# Substitutions in a minibinder against an Actinomycetes amino acid transporter

The starting design was a 71-residue minibinder that sat with its helix and part of its β-sheet against an amino acid transporter from Actinomycetes. The target sequence may be a single domain of that protein.

Target: MLPIGEMLRVLNALEAAGCEVWVAGGWGIDVLIGRVTREHHDLDLLHRAEQEPLVIGELESSGYAERPGAVPGRPARFVMTDGRGHELDLHPLHIAGDGSAVQHLDDRGAAFHYPAAAFVTGTIEGVRVRCLSVDQQVAFHQGYDPRDRDLRDMASLRAAFGVTTHF

Starting design: MERHIIIARNPEANLLWVLISEEGEGRLYTFDVDDEGRLTLRDEQRVDPEKARRYIIMMGSPNVEEFTEER

Co-folded model of the target and the binder:
Amino acid sequence: MLPIGEMLRVLNALEAAGCEVWVAGGWGIDVLIGRVTREHHDLDLLHRAEQEPLVIGELESSGYAERPGAVPGRPARFVMTDGRGHELDLHPLHIAGDGSAVQHLDDRGAAFHYPAAAFVTGTIEGVRVRCLSVDQQVAFHQGYDPRDRDLRDMASLRAAFGVTTHF
Amino acid sequence: MERHIIIARNPEANLLWVLISEEGEGRLYTFDVDDEGRLTLRDEQRVDPEKARRYIIMMGSPNVEEFTEER
Repeated sequence: MLPIGEMLRVLNALEAAGCEVWVAGGWGIDVLIGRVTREHHDLDLLHRAEQEPLVIGELESSGYAERPGAVPGRPARFVMTDGRGHELDLHPLHIAGDGSAVQHLDDRGAAFHYPAAAFVTGTIEGVRVRCLSVDQQVAFHQGYDPRDRDLRDMASLRAAFGVTTHF
Repeated sequence: MERHIIIARNPEANLLWVLISEEGEGRLYTFDVDDEGRLTLRDEQRVDPEKARRYIIMMGSPNVEEFTEER
């Protein structure tokens, strides 16, 4: 489990170091809503690829170390753990001048594209937190058989924002 | 006993993933897709099925299909 206090401790350390990160995944939805809606096992972060050495260095100072053998792994993502049951999933982004971004999926040119509008700010516990937009979260939740967690998250977004979701 | 199969595709990246999981064990097959739709196996890896599922769904949405096979 990765509780809100650990998420905010990590984000505060990164912000103090000048690292730009966006919260994705389940915690990202809670940041959009502005409250903790459920337990979360890990924290998904997107970061600027050019800041990655600084991001890793600050997370190491915070007690984290890279876990080798993540699959899928670099260049798409890597995992850092602190040996106390906390897990960070890191996703490097190459952000263009217009605010759009590319996440490389391999070393051969495969990529996932984010529109500039995907990157927003929410507030949780009175703290402003960069995160993925409601629209981007909805876009990531479609075309597959949802788990109970997915259904709960989409219901929470509908209740909070009145948006239409795919399931 | 059930086997879960997930096929996810990212046409812009020319990738296709097949995740097969059974009894908490997962195998992830990654394919290159050429201009004619032909698949070439790039990688086959043992994986945590929940983490791999979450990732390939995120990267392949909405081009995801899931199947459950009874045995």

The early part of the binder's helix made charged contacts: E50 with target R147 and R149, K51 with target E87, and R54 with target D42, D44 and D89. Further along, Y55, I57, M58 and M59 rested on a largely nonpolar surface that included target P72, Y144, F140 and F112. The binder's strands reached target V71, L105, D106 and R108, while the loop after the helix lay beside target Q142.

All structures and effects on binding here came from prediction, so they are plausible estimates and not measurements. Each step made one substitution in the current lead, the best design up to that point.

## Step 1: W17→K

With W17→K in the binder's second strand, computed binding went down. The tryptophan had only grazed target L105, yet the lysine variant could not be placed reliably on the target. The large ring may have supported nearby nonpolar packing in a way that a flexible, charged chain could not. W17 stayed.

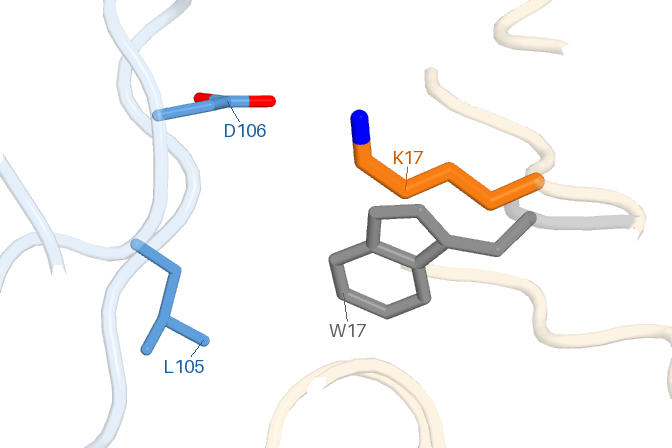
W17→K beside target L105 and D106, with the old side chain in gray, the new one in orange and target residues in blue. Throughout, dashed lines are the polar contacts of just the one model drawn; the description keeps to bonds found in a majority of the models.

## Step 2: M58→I

The helix substitution M58→I made the modelled interface deteriorate. Methionine had rested against target F140, and no dependable binding arrangement emerged with isoleucine. Although both are hydrophobic, isoleucine branches next to the backbone and reaches less far, so shape probably mattered. The substitution was dropped.

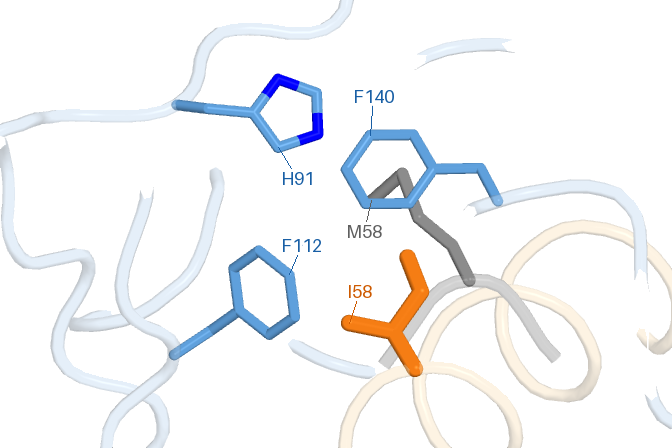
M58→I with target H91, F112 and F140.

## Step 3: R53→A

R53→A, also in the helix, lowered computed binding. The arginine had hydrogen-bonded to the backbone of target D145 and lain along target R147, despite their like charges. Alanine can supply neither side-chain interaction, which may be why its complex was uncertain. The starting design remained the current lead.

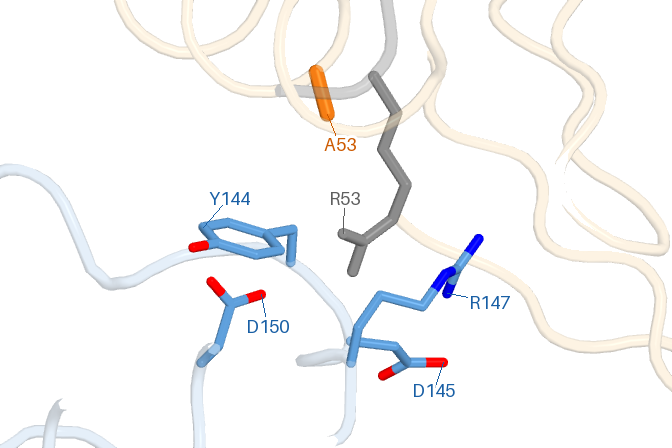
R53→A near target Y144, D145, R147 and D150.

## Step 4: Y55→F

After Y55→F in the helix, the modelled interface improved greatly. Both rings lay against target P72, A76 and R77, so the contacts alone did not explain the gain. Phenylalanine lacks only the hydroxyl, and one possibility is that this polar group was costly to bury there. The F55 design became the current lead.

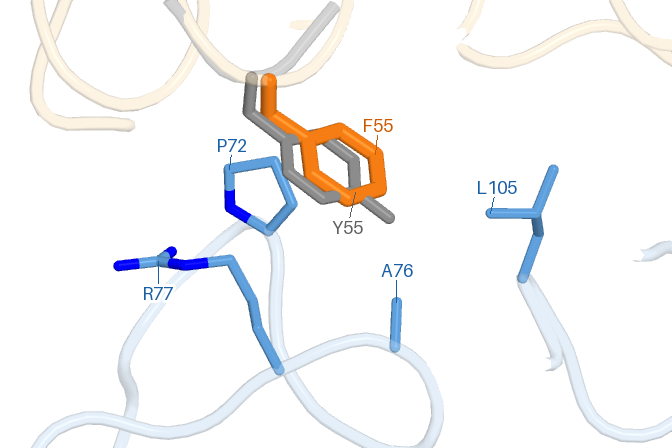
Y55→F among target P72, A76, R77 and L105.

## Step 5: F55→M

F55→M at the same helix position sent computed binding sharply down. The ring's packing against target P72, A76 and R77 gave way to a complex with no trustworthy placement. A flexible chain was apparently a poor replacement for a flat, rigid aromatic face, and F55 was kept.

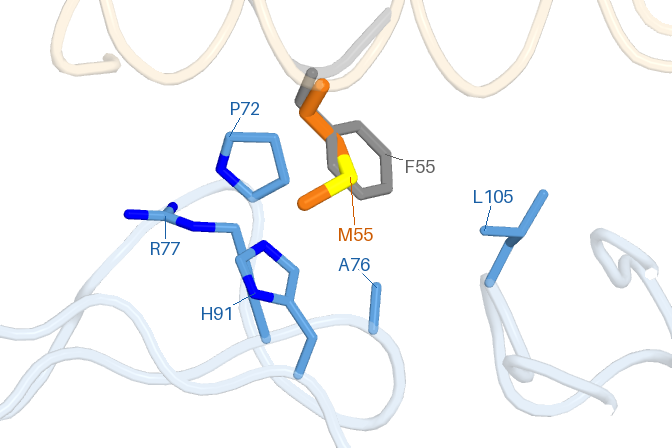
F55→M with target P72, A76, R77, H91 and L105.

## Step 6: K51→R

Computed binding was essentially unchanged by K51→R, early in the helix. In the current lead, lysine formed salt bridges with target D42, E87 and D89. Arginine retained those to D42 and E87, consistent with either positive side chain fitting this acidic patch. With nothing gained, K51 stayed.

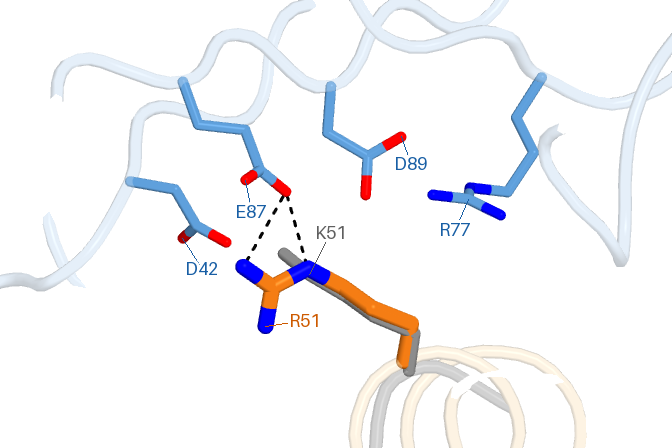
K51→R near target D42, R77, E87 and D89.

## Step 7: R46→P

R46→P in the fourth strand left the modelled interface about as good as before. Arginine and proline each made only glancing contact with target V71, so there was little direct interaction to lose. Proline often disturbs strands but seemed tolerated here. It was not carried forward.

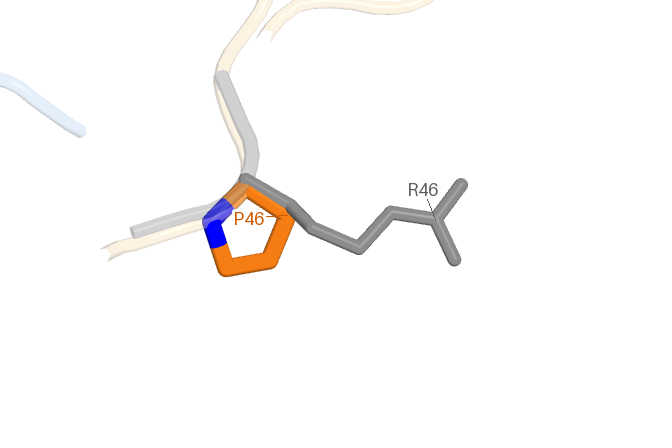
R46→P, with no target residue near enough to be drawn.

## Step 8: K51→L

The modelled interface deteriorated badly with K51→L in the helix. The salt bridges to target D42, E87 and D89 vanished, and leucine merely brushed target R67, R77, V79, E87 and D89. This step could not separate the loss of charge from the cost of putting a greasy side chain among charged groups. Lysine was retained.

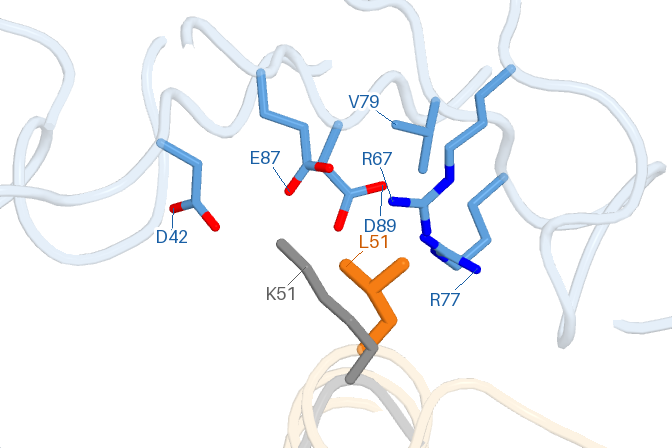
K51→L among target D42, R67, R77, V79, E87 and D89.

## Step 9: M58→F

M58→F put an aromatic ring on the helix, and computed binding fell steeply. Methionine had packed against target F140, whereas the variant had no convincing position on the target. Together with the isoleucine result, this suggested a space suited to a slender, adaptable side chain. M58 stayed.

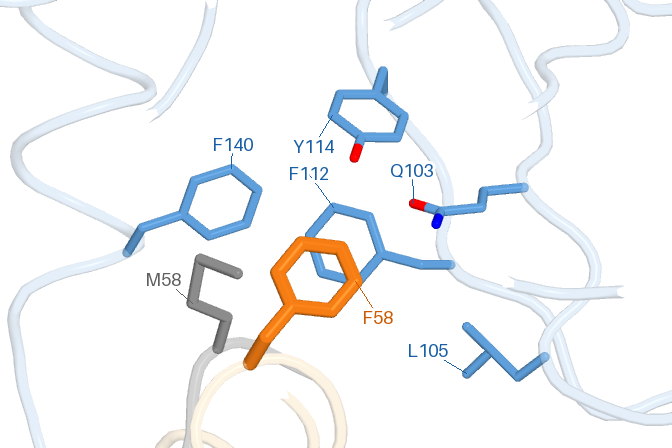
M58→F with target Q103, L105, F112, Y114 and F140.

## Step 10: S61→A

In the loop after the helix, S61→A raised computed binding. Serine had hydrogen-bonded to the backbone of target Q142, and alanine packed against that residue instead. A hydrogen bond must repay the cost of taking its partners out of water, and this one may have been worth less than a small nonpolar contact. A61 joined F55 in the current lead.

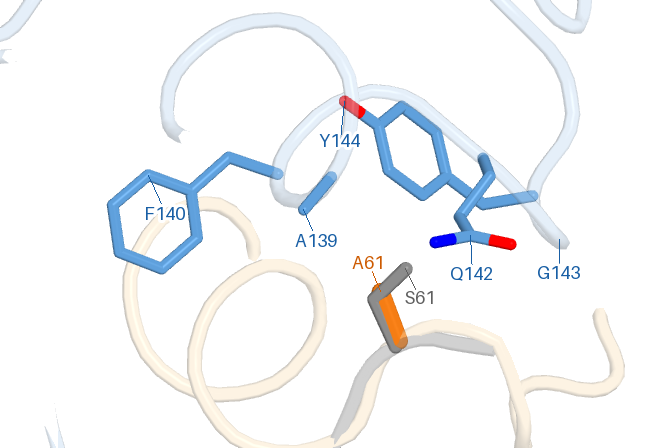
S61→A beside target A139, F140, Q142, G143 and Y144.

## Step 11: K51→T

K51→T in the helix made no appreciable difference to computed binding. Threonine gave up the salt bridges to target D42, E87 and D89 and only skimmed target V71, P72 and R77. It also removed a positive charge near target R77, perhaps offsetting the loss. The bridges thus looked dispensable, and leucine's penalty more likely came from its nonpolar bulk. The current lead kept K51.

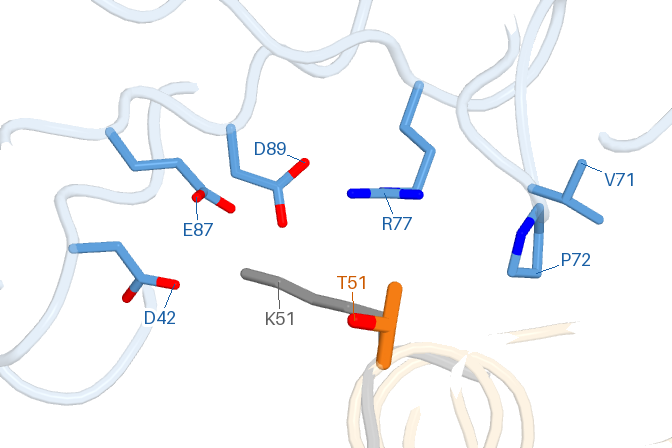
K51→T with target D42, V71, P72, R77, E87 and D89.

## Step 12: W17→Y

W17→Y in the second strand caused a large deterioration of the modelled interface. Tryptophan by now packed against target L105, while tyrosine held no consistent contact. Binder M59 also lost target F112 and F140, and binder A61 lost target Q142. These wider losses suggested that the larger ring helped seat the whole binder, and W17 was kept.

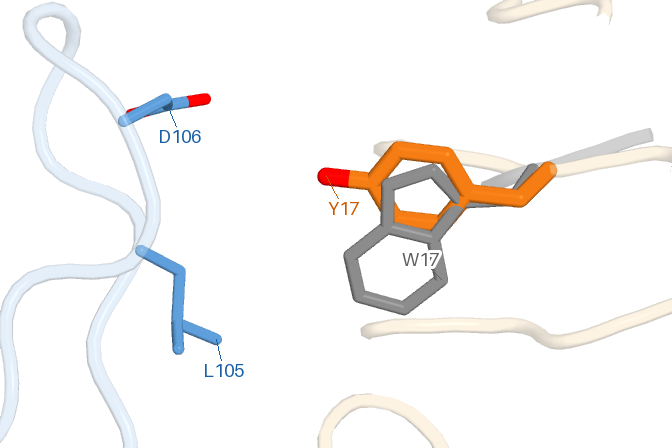
W17→Y beside target L105 and D106.

## Step 13: V47→M

Computed binding dropped a long way with V47→M in the fourth strand. Both side chains touched target V71, and binder L28 even gained contact with target P72, so the contacts did not account for the drop. The longer methionine may have crowded this edge of the interface. It was discarded.

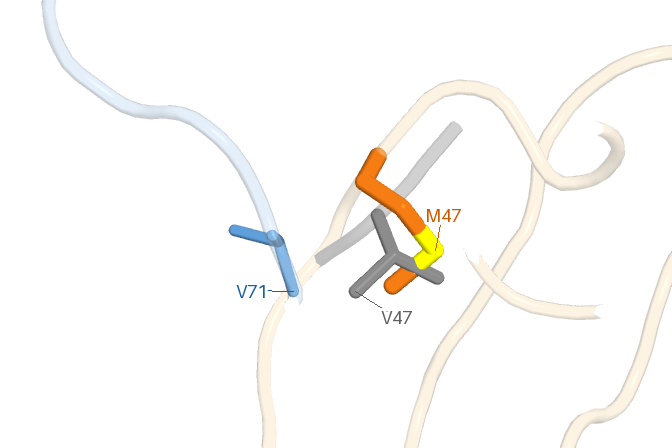
V47→M next to target V71.

## Step 14: R54→Y

When the helix carried R54→Y, the modelled interface deteriorated severely. Arginine had made a salt bridge with target D42 in the current lead, whereas tyrosine scarcely reached target G25 and D44. A bulky neutral ring was probably a poor match for this cluster of aspartates. R54 stayed.

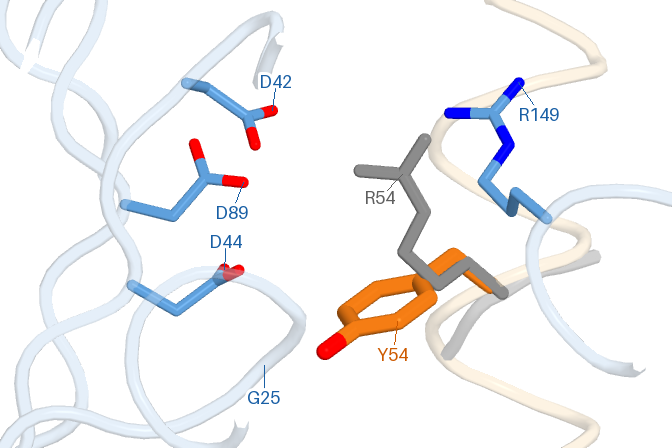
R54→Y among target G25, D42, D44, D89 and R149.

## Step 15: V64→T

V64→T in the fifth strand brought computed binding far down. Valine had leaned on target Y144, while threonine lay against target G143. Binder E66 picked up contact with target Y144, but binder A61 lost target Q142. Since the two side chains are similar in size, exchanging a methyl for a hydroxyl probably unsettled the local packing. V64 was retained.

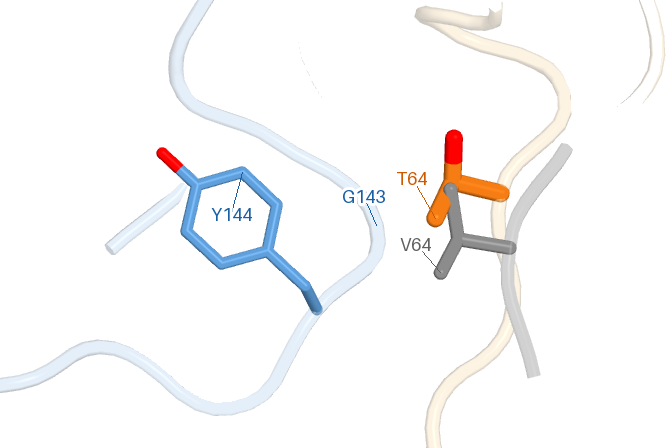
V64→T beside target G143 and Y144.

## Step 16: V47→A

The modelled interface improved with V47→A in the fourth strand. Alanine still touched target V71, and binder L28 gained packing against target V71 and P72, although binder K51 lost its bridge to target D89. L28 had also reached P72 in the methionine variant, so that contact alone was no explanation. More plausibly, a smaller residue let the sheet settle comfortably around V71. A47 entered the current lead alongside F55 and A61.

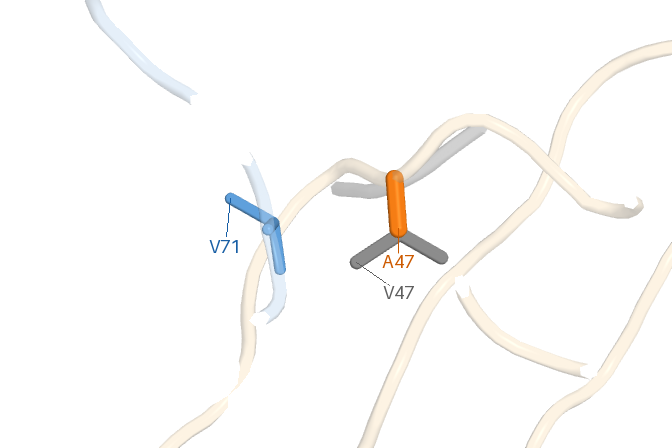
V47→A next to target V71.

## Step 17: R53→K

R53→K in the helix took computed binding down. Lysine stayed near the positive charge of target R147 but lost arginine's packing against it, as well as the hydrogen bond to the target D145 backbone. With the alanine result, this pointed to arginine's reach and flat guanidinium group as the useful features. R53 was kept.

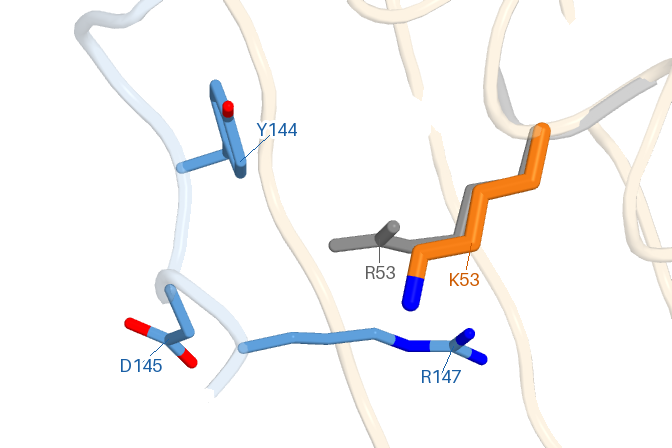
R53→K near target Y144, D145 and R147.

## Step 18: F55→L

With F55→L in the helix, the modelled interface deteriorated greatly. Leucine still met target P72 and R77 but missed A76. Binder L15 also lost target L105 and A110, and binder W17 lost L105. As with methionine, hydrophobicity alone seemed insufficient, and the ring may have helped position the neighbouring sheet on the target. F55 stayed.

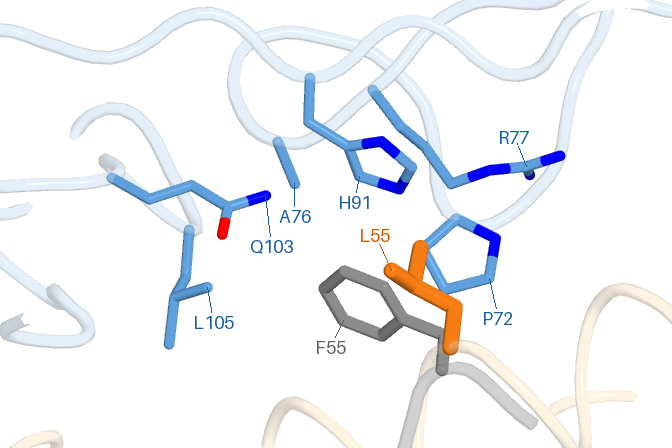
F55→L among target P72, A76, R77, H91, Q103 and L105.

## Step 19: P62→T

P62→T, in the loop after the helix, produced a large fall in computed binding. Proline had sat against target Q142, and the threonine variant's placement was unreliable. Proline's restricted backbone may have held the loop in a shape that fitted the target. The substitution was not adopted.

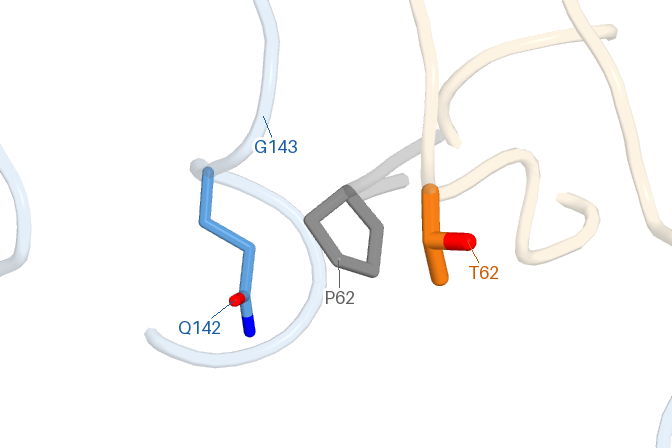
P62→T beside target Q142 and G143.

## The final design

The best design overall carried V47→A, Y55→F and S61→A. Its computed binding was far above that of the starting design, and its interface was predicted with confidence.

Final design: MERHIIIARNPEANLLWVLISEEGEGRLYTFDVDDEGRLTLRDEQRADPEKARRFIIMMGAPNVEEFTEER

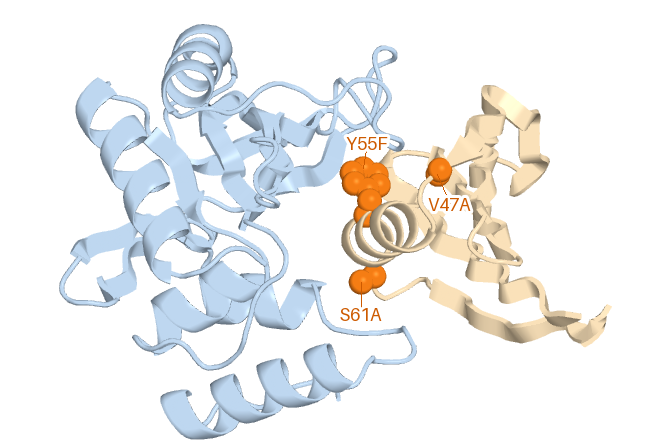
The whole final complex, with the target in pale blue, the binder in pale orange and the substituted side chains A47, F55 and A61 as orange spheres.

## What this target wants from a binder

The predictions favored a closely fitted nonpolar core. Binder position 55 did best with phenylalanine against target P72, A76 and R77, well ahead of tyrosine, methionine or leucine. Position 58 preferred methionine to isoleucine or phenylalanine at target F140, and position 17 preferred tryptophan to lysine or tyrosine beside target L105. Binder L15, I57 and M59 also packed in this region but were never varied.

Around that core, the predictions favored compact nonpolar residues: alanine at 47 against target V71, alanine at 61 and proline at 62 against target Q142, and valine at 64 against target Y144. They argued against a long side chain at 47 and against the hydroxyl-bearing alternatives seen at 61, 62 and 64.

Among the charged positions, the predictions favored arginine at 53 for the target D145 backbone and R147, and arginine at 54 for target D42, D44 and D89. Alanine or lysine at 53 and tyrosine at 54 were choices to avoid. Position 51 was more forgiving than its salt bridges implied: lysine, arginine and threonine gave similar computed binding, while leucine was strongly disfavored.